# Mutating an antibody Fv against an AraC family regulator

The target is an AraC family transcriptional regulator from Klebsiella variicola.

Target sequence, whose residues carry no prefix: MQHHVPLSDSIISNSQTLVNSAIQYIYQNIKNNISVYDISEYLQVSRQYVHRIFKKQTGMTVNTFISHKKNRICDDGYHPRY

Starting Fv, with heavy (H:) and light (L:) chains each numbered sequentially: VH: EVQLVESGGGLVQPGGSLRLSCAASEFTISSYSMSWVRQAPGKGLEWVSVIRKRGNLYYADSVKGRFTISRDNSKNTLYLQMNSLRAEDTGVYYCARDYDNIFEYWGQGTLVTVSS VL: DIQMTQSPSSLSASVGDRVTITCQASQDVDEELNWYQQKPGKAPKLLIFDTSKLQTGVPSRFSASGSGTDFTFTISSLQPEDIATYYCHQNVLFKNTFGQGTRLEIK

Co-folded model of the target and the binder:
Amino acid sequence: MQHHVPLSDSIISNSQTLVNSAIQYIYQNIKNNISVYDISEYLQVSRQYVHRIFKKQTGMTVNTFISHKKNRICDDGYHPRY
Amino acid sequence: EVQLVESGGGLVQPGGSLRLSCAASEFTISSYSMSWVRQAPGKGLEWVSVIRKRGNLYYADSVKGRFTISRDNSKNTLYLQMNSLRAEDTGVYYCARDYDNIFEYWGQGTLVTVSS
Amino acid sequence: DIQMTQSPSSLSASVGDRVTITCQASQDVDEELNWYQQKPGKAPKLLIFDTSKLQTGVPSRFSASGSGTDFTFTISSLQPEDIATYYCHQNVLFKNTFGQGTRLEIK
């Protein structure tokens, strides 16, 4: 078990950890239809909170991020059937 | 007007079981998340369980493994099956329409008493 | 888990008084903080959601503000029908939690 982190550092670490987990979840599931709802269920936090921390840390909405990653896959010659 | 009516509460011995019902009107329960929230006599509010709109189930640690939330969409009714009841489960049980665990509308509650 | 601490636990005030109740979260809850009113013998009722937004039909004498960990709830001019217990509530986590409640009485 890690040492207790001060409150301000813990808050920053928690939201960064959640956004990193959201990004990993997106990469792992990019071939499926995924939404803020699915990320909210995976992280077990509210959709509004996912939206805010994701945009704050990445500069884009969850939906824009997903769309950007799918387009890059298609540009490499991979075309999802759905 | 949105209405939620709980029923099924009563007196039960420790280790017993009860099933609570919550009949909804003026909306379709399968279109929303639905929660149970309880209140011990003279105490505050404690969230118990949610069935999320798309069917995922979540529970407070204090009831996990003993309580089961479900719904019957044909009857527009939410249920809470409570097994292995303990004295600390005593309280008024409310069902609530849930939007990301914001409890928009509440029923009147049904009393559960767990006592020898 | 996130603990919510309300202050005071109870208070008495006169009709027309400004009443303020505070709520402190053990972790940053961003703006995901709500307020409920529970009158004696009745079910709770949502008054305010997302920190400061009034639910439909709630009188304008009720207001709230804050962010992060520190939140306040205010009744600008107390009315006799405001006798109730008031609860703050965080919904950041699926394991959502309420404050212990503040019992408000009229002198």

Every structure and every effect on binding here is a computational judgment drawn from a predicted interface, not a measurement.

## 1. L:Asp28Leu and L:Phe94Tyr

The predicted effect of L:Asp28Leu with L:Phe94Tyr is strongly negative. In the template, the best design so far, L:Phe94 of CDR-L3 rests against Glu41, Gln44 and Val45 and makes a backbone hydrogen bond with Gln44. L:Asp28 in CDR-L1 has no consistent contact. The variant cannot be placed reliably on the target. The added hydroxyl may fit poorly, but neither mutation is tested alone.

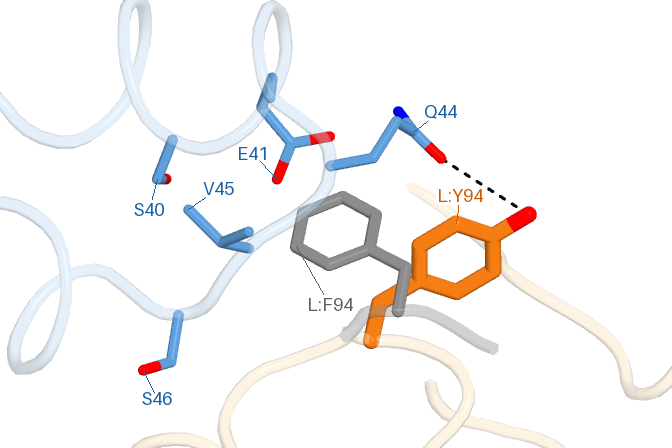
L:Phe94Tyr near Glu41, Gln44 and Val45, with the old side chain gray, the new one orange and target residues blue. These views use one predicted model apiece and draw its polar contacts as dashes; the discussion ignores those that don't recur across predictions.

## 2. L:Phe94Gln

L:Phe94Gln ranks far worse than the template. Its binding mode is uncertain, so there are no new contacts to inspect. A flexible, polar glutamine probably cannot replace the flat, nonpolar surface that the ring presents to Val45 and its neighbors.

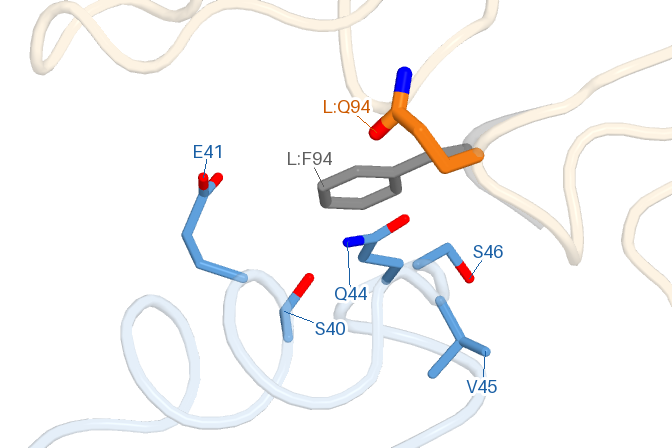
L:Phe94Gln laid onto the template's pose, near Glu41, Gln44 and Val45.

## 3. L:Phe94Trp

L:Phe94Trp scores far below the template. Tryptophan keeps an aromatic ring, yet again no dependable complex emerges. Together with the glutamine result, this suggests that the site by Gln44 and Val45 selects for size and shape as well as nonpolar character.

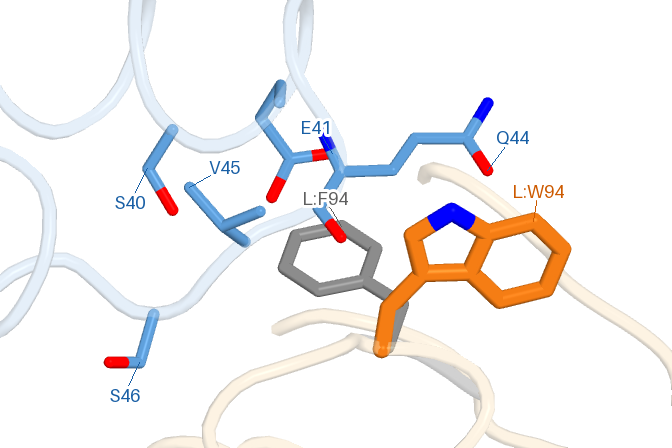
L:Phe94Trp laid onto the template's pose, beside Glu41, Gln44 and Val45.

## 4. L:Glu31Leu and L:Val92Leu

Combining L:Glu31Leu with L:Val92Leu is computed to be favorable, and this variant becomes the template. In CDR-L1, L:Leu31 gives up the glutamate's salt bridge to Arg52 and lies against that arginine instead. In CDR-L3, L:Leu92 keeps the valine's backbone hydrogen bond with Ser46 and its contact with Tyr49. L:Glu32 also gains a hydrogen bond to Ser46.

Arginine has a hydrocarbon stem that can suit leucine, and Arg52 still has an acidic partner in L:Glu32. Better nonpolar packing is a plausible explanation, though the credit belongs to the pair.

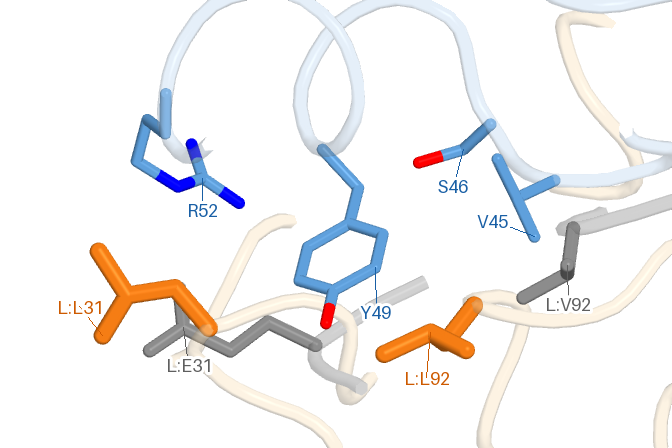
L:Val92Leu and L:Glu31Leu with Val45, Ser46, Tyr49 and Arg52.

## 5. H:Asn56Ile and L:Asp50Ile

With H:Asn56Ile and L:Asp50Ile, the predicted effect is strongly negative. H:Asn56 in CDR-H2 hydrogen-bonds to Glu41, and L:Asp50 in CDR-L2 to Gln48. The isoleucines touch the same partners but cannot form those bonds. Covering polar groups without satisfying them is a likely cost, at either site or both.

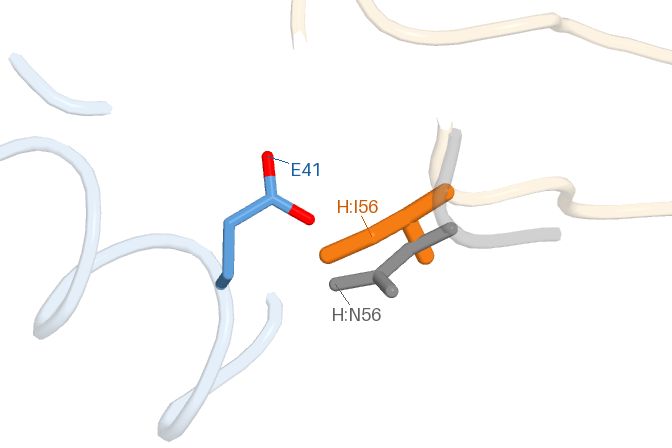
H:Asn56Ile beside Glu41.

## 6. H:Tyr99Trp and L:Leu92Phe

The variant carrying H:Tyr99Trp and L:Leu92Phe ranks far worse. In the template, H:Tyr99 of CDR-H3 leans on Arg47, while L:Leu92 meets Ser46 and Tyr49. Both replacements are bulkier, and the prediction settles on no clear arrangement. Crowding is possible, but cannot be assigned to either position.

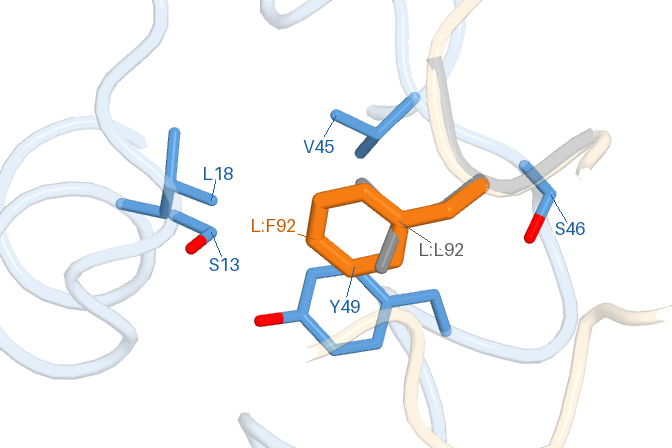
L:Leu92Phe laid onto the template's pose, near Val45, Ser46 and Tyr49.

## 7. L:Phe94Trp and L:Lys95Gly

L:Phe94Trp together with L:Lys95Gly scores far below the template. L:Lys95 has no lasting contact with the target, and glycine there could loosen CDR-L3 around the larger ring. The placement nevertheless remains unreliable. Since tryptophan alone already fared badly in the starting design, this says little about glycine itself.

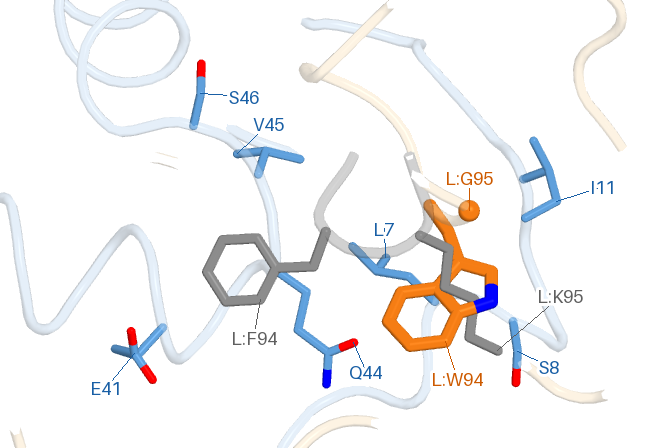
L:Phe94Trp and L:Lys95Gly laid onto the template's pose, with Glu41, Gln44 and Val45.

## 8. L:Leu93Lys

L:Leu93Lys is computed to be highly unfavorable. L:Leu93 only grazes Gln44 and Val45, yet the variant has no well-defined binding mode. Such light contacts do not explain the drop. A long, positively charged side chain may be hard to accommodate between L:Leu92 and L:Phe94, which both bond to the target's backbone.

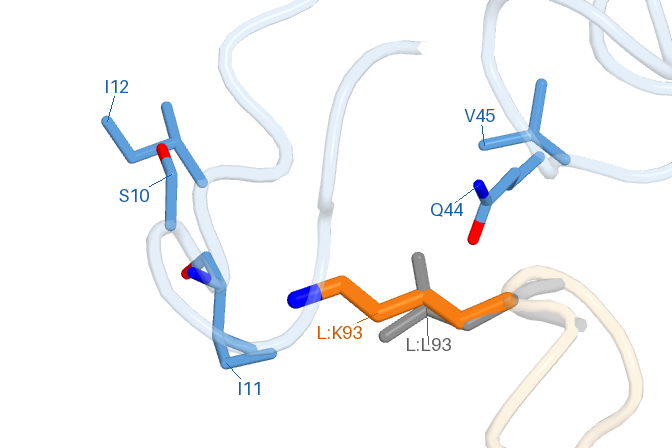
L:Leu93Lys laid onto the template's pose, near Ile12, Gln44 and Val45.

## 9. L:Glu32Met

L:Glu32Met ranks far worse than the template. This CDR-L1 glutamate hydrogen-bonds to Ser46 and forms a salt bridge with Arg52. Methionine does neither and lies against His51 in a shifted complex, where H:Arg54 also loses its backbone hydrogen bond to Tyr37. In this template, the glutamate appears to help hold the Fv in position.

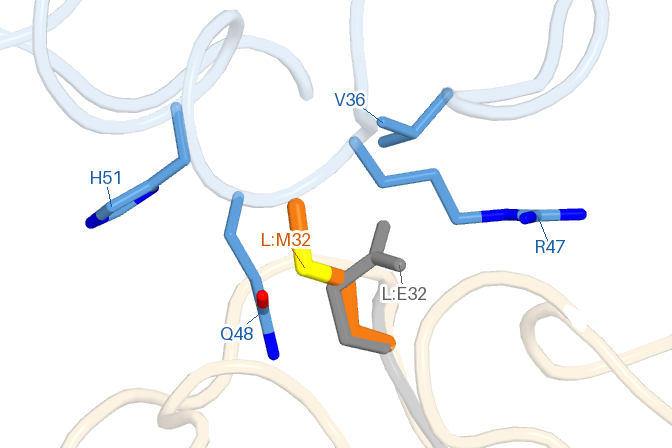
L:Glu32Met with the old binder laid onto the new pose, near Arg47, Gln48 and His51.

## 10. H:Tyr58Arg and L:Glu32Tyr

Pairing H:Tyr58Arg with L:Glu32Tyr has a strongly negative predicted effect. H:Tyr58 in CDR-H2 hydrogen-bonds to Glu41 and touches Gln44, while L:Glu32 engages Ser46 and Arg52. The variant alters both sets of polar contacts at once, and its position on the target is too uncertain to show which change matters more.

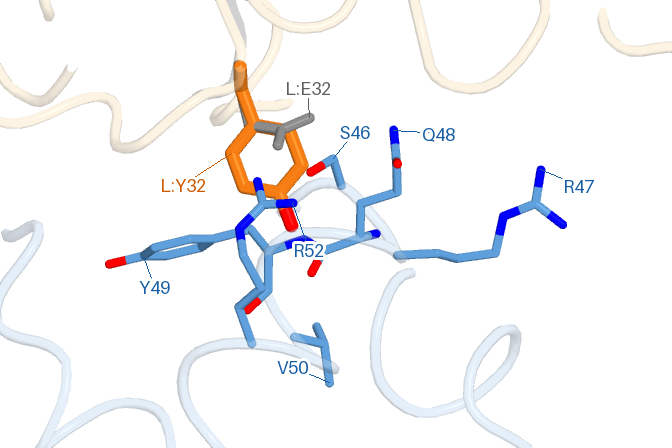
L:Glu32Tyr laid onto the template's pose, near Ser46, Gln48, Tyr49 and Arg52.

## 11. L:Lys95Pro

L:Lys95Pro scores far below the template. No trustworthy complex is predicted, although the lysine had no regular target contact to lose. The cause may lie in the backbone: proline restricts it and removes an amide hydrogen, which could reshape CDR-L3 right beside L:Phe94.

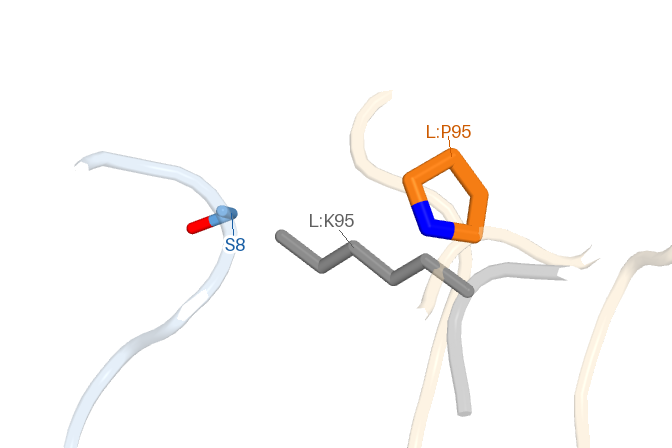
L:Lys95Pro laid onto the template's pose, with Ser8.

## 12. H:Tyr99Asp

The predicted effect of H:Tyr99Asp is positive, and the mutation is carried into the template. Where tyrosine simply rested against Arg47, aspartate forms a salt bridge. H:Asp100 gains a hydrogen bond to the backbone of Gln48, and H:Lys53 now touches Tyr37.

Charge complementarity probably drives the gain, particularly as Arg47 also lies near the like-charged H:Arg52. The backbone bond from H:Arg54 to Tyr37 disappears here too, so that loss alone is unlikely to explain variant 9.

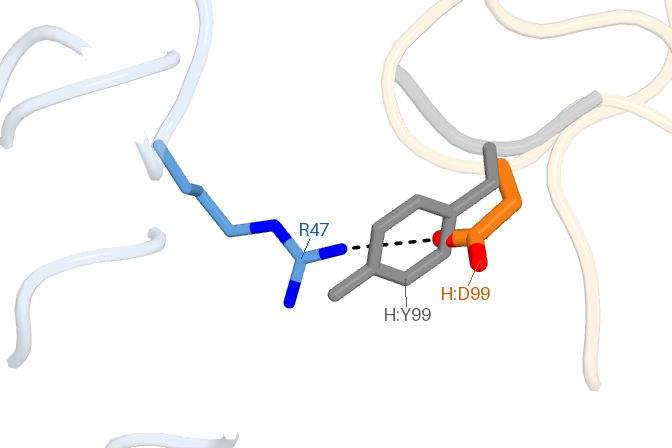
H:Tyr99Asp beside Arg47, with the old binder laid onto the new pose.

## 13. L:Glu32Met

Made in the template containing H:Asp99, L:Glu32Met ranks better and is kept. The bonds from glutamate to Ser46 and Arg52 are lost as before, but methionine now nestles against Gln48 and Tyr49. H:Asp100 picks up a hydrogen bond to Ser46 while giving up its salt bridge with Arg47.

This design differs from variant 9 only by H:Tyr99Asp. A reasonable inference is that H:Asp99 secures Arg47, freeing H:Asp100 to satisfy Ser46 and letting methionine add nonpolar contact. A mutation's value can reverse with its background.

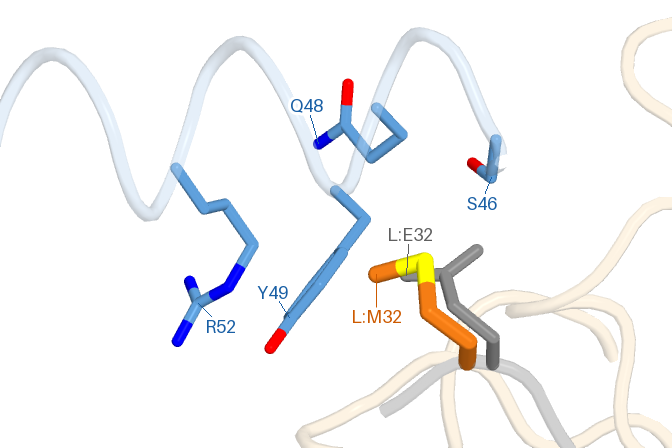
L:Glu32Met among Ser46, Gln48, Tyr49 and Arg52.

## 14. H:Arg52Tyr and H:Tyr58Arg

H:Arg52Tyr with H:Tyr58Arg is computed to be unfavorable. H:Tyr52 still touches Glu41, but the salt bridge is gone, along with the like-charge approach to Arg47. H:Arg58 bonds to the backbone of Glu41 and gives up the tyrosine's contact with Gln44.

H:Arg54 gains a bond to Ser35 and L:Met32 reaches Ser46, but L:Phe94 loses contact with Ser40, Glu41 and Val45. The original arrangement of these CDR-H2 side chains seems to serve both Glu41 and the nearby L:Phe94 better.

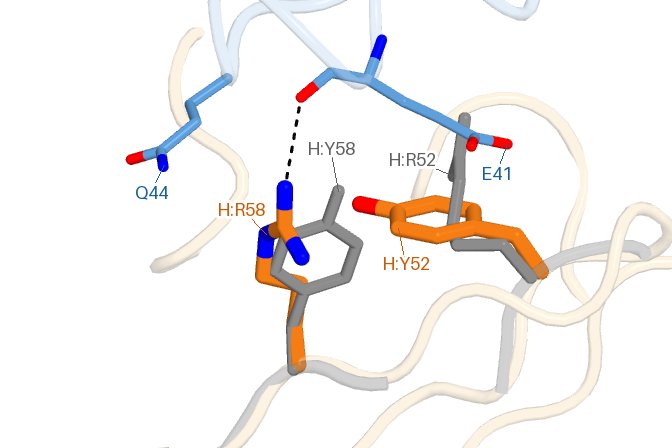
H:Arg52Tyr and H:Tyr58Arg near Glu41 and Gln44, with the old binder laid onto the new pose.

## 15. H:Arg54Gly and L:Met32Arg

The combination of H:Arg54Gly and L:Met32Arg scores far below the template. Glycine makes a backbone hydrogen bond to Tyr37, but gives up the CDR-H2 arginine's packing against that residue and its salt bridge with Asp38. L:Arg32 touches and hydrogen-bonds to Gln48 while losing Tyr49, and it brings positive charge toward a helix bearing Arg47 and Arg52. Either mutation could account for the decline.

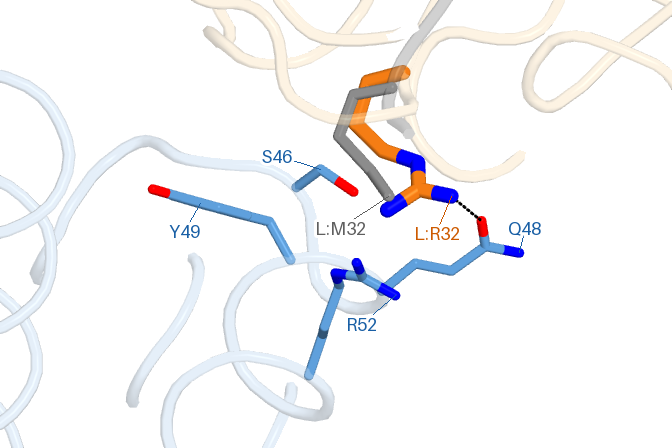
L:Met32Arg with Ser46, Gln48, Tyr49 and Arg52.

## 16. L:Asn91Tyr

L:Asn91Tyr ranks worse. This CDR-L3 asparagine only brushes Ser46, whereas tyrosine reaches Gln48 with a hydrogen bond. H:Arg54 regains its backbone bond to Tyr37, and H:Arg52 is no longer close to Arg47. H:Asp100 returns to a salt bridge with Arg47, losing both its bond and its packing with Ser46. The larger ring may disturb the arrangement around Ser46 by more than the new contacts repay.

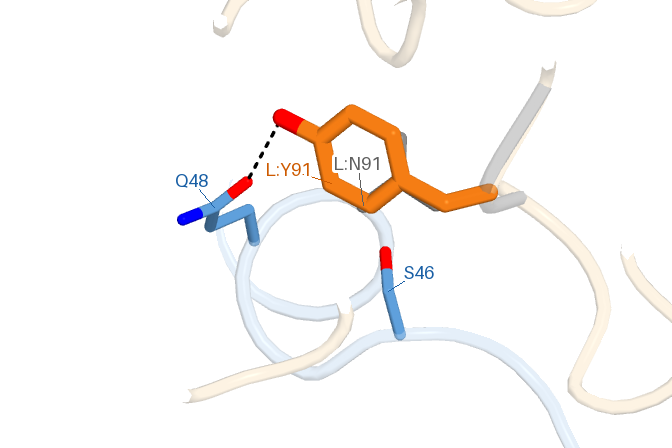
L:Asn91Tyr near Ser46 and Gln48.

## 17. L:Leu93Ser

L:Leu93Ser scores about level with the template, which is retained. Leucine skims Ile12, Gln44 and Val45, while serine sits against Ile12. H:Trp47 gains contact with Leu7, H:Asn56 with Val5, and H:Arg54 with Tyr37 through a backbone bond, all without a net benefit. Leucine thus seems dispensable here, and the earlier lysine result more likely reflects that residue's charge or length.

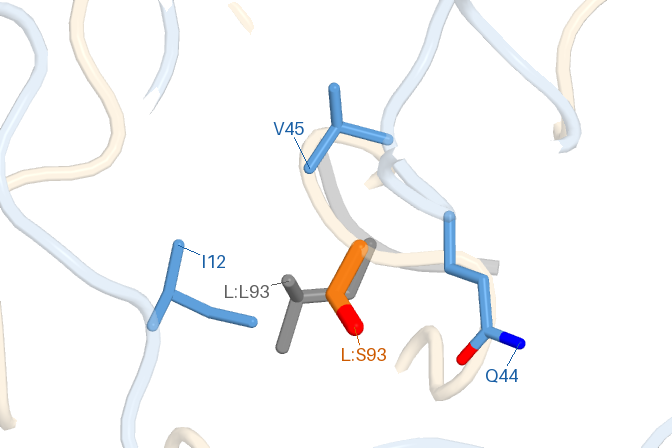
L:Leu93Ser near Ile12, Gln44 and Val45.

## What the predictions favor for this target

The best design is variant 13, which carries H:Tyr99Asp, L:Glu31Leu, L:Glu32Met and L:Val92Leu. It ranks far better than the start, and its interface is predicted with confidence.

Final sequence: VH: EVQLVESGGGLVQPGGSLRLSCAASEFTISSYSMSWVRQAPGKGLEWVSVIRKRGNLYYADSVKGRFTISRDNSKNTLYLQMNSLRAEDTGVYYCARDDDNIFEYWGQGTLVTVSS VL: DIQMTQSPSSLSASVGDRVTITCQASQDVDLMLNWYQQKPGKAPKLLIFDTSKLQTGVPSRFSASGSGTDFTFTISSLQPEDIATYYCHQNLLFKNTFGQGTRLEIK

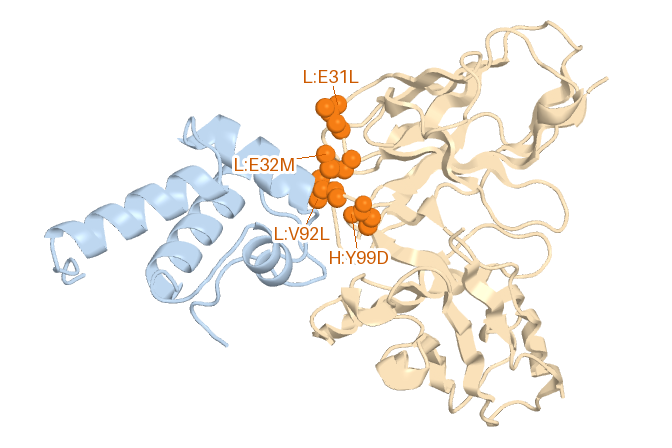
The whole final complex, with the target pale blue, the binder pale orange and side chains that differ from the start as orange spheres.

The predictions favor a CDR-L3 that pairs with the backbone of the target loop from Gln44 to Ser46, with L:Leu92 against Val45 and Tyr49. L:Phe94 is the clearest side-chain preference, as no replacement tried is tolerated.

On the acidic side, the favored design meets Glu41 with the positive charge of H:Arg52 and hydrogen bonds from H:Asn56 and H:Tyr58, while H:Arg54 engages Tyr37 and Asp38. Support for these choices comes only from paired mutations.

On the basic side, the predictions favor acidic partners: H:Asp99 for Arg47, backed by H:Asp100 bonding to Ser46 and the adjacent backbone, and L:Asp30 for Arg52. Nonpolar L:Leu31 and L:Met32 cover Arg52, Gln48 and Tyr49, though methionine is favored only with H:Asp99 present.

The predictions argue against bulkier rings at light-chain positions 91 and 94, lysine at 93 and proline at 95. They also argue against stripping hydrogen-bonding partners from Glu41 and Gln48 together.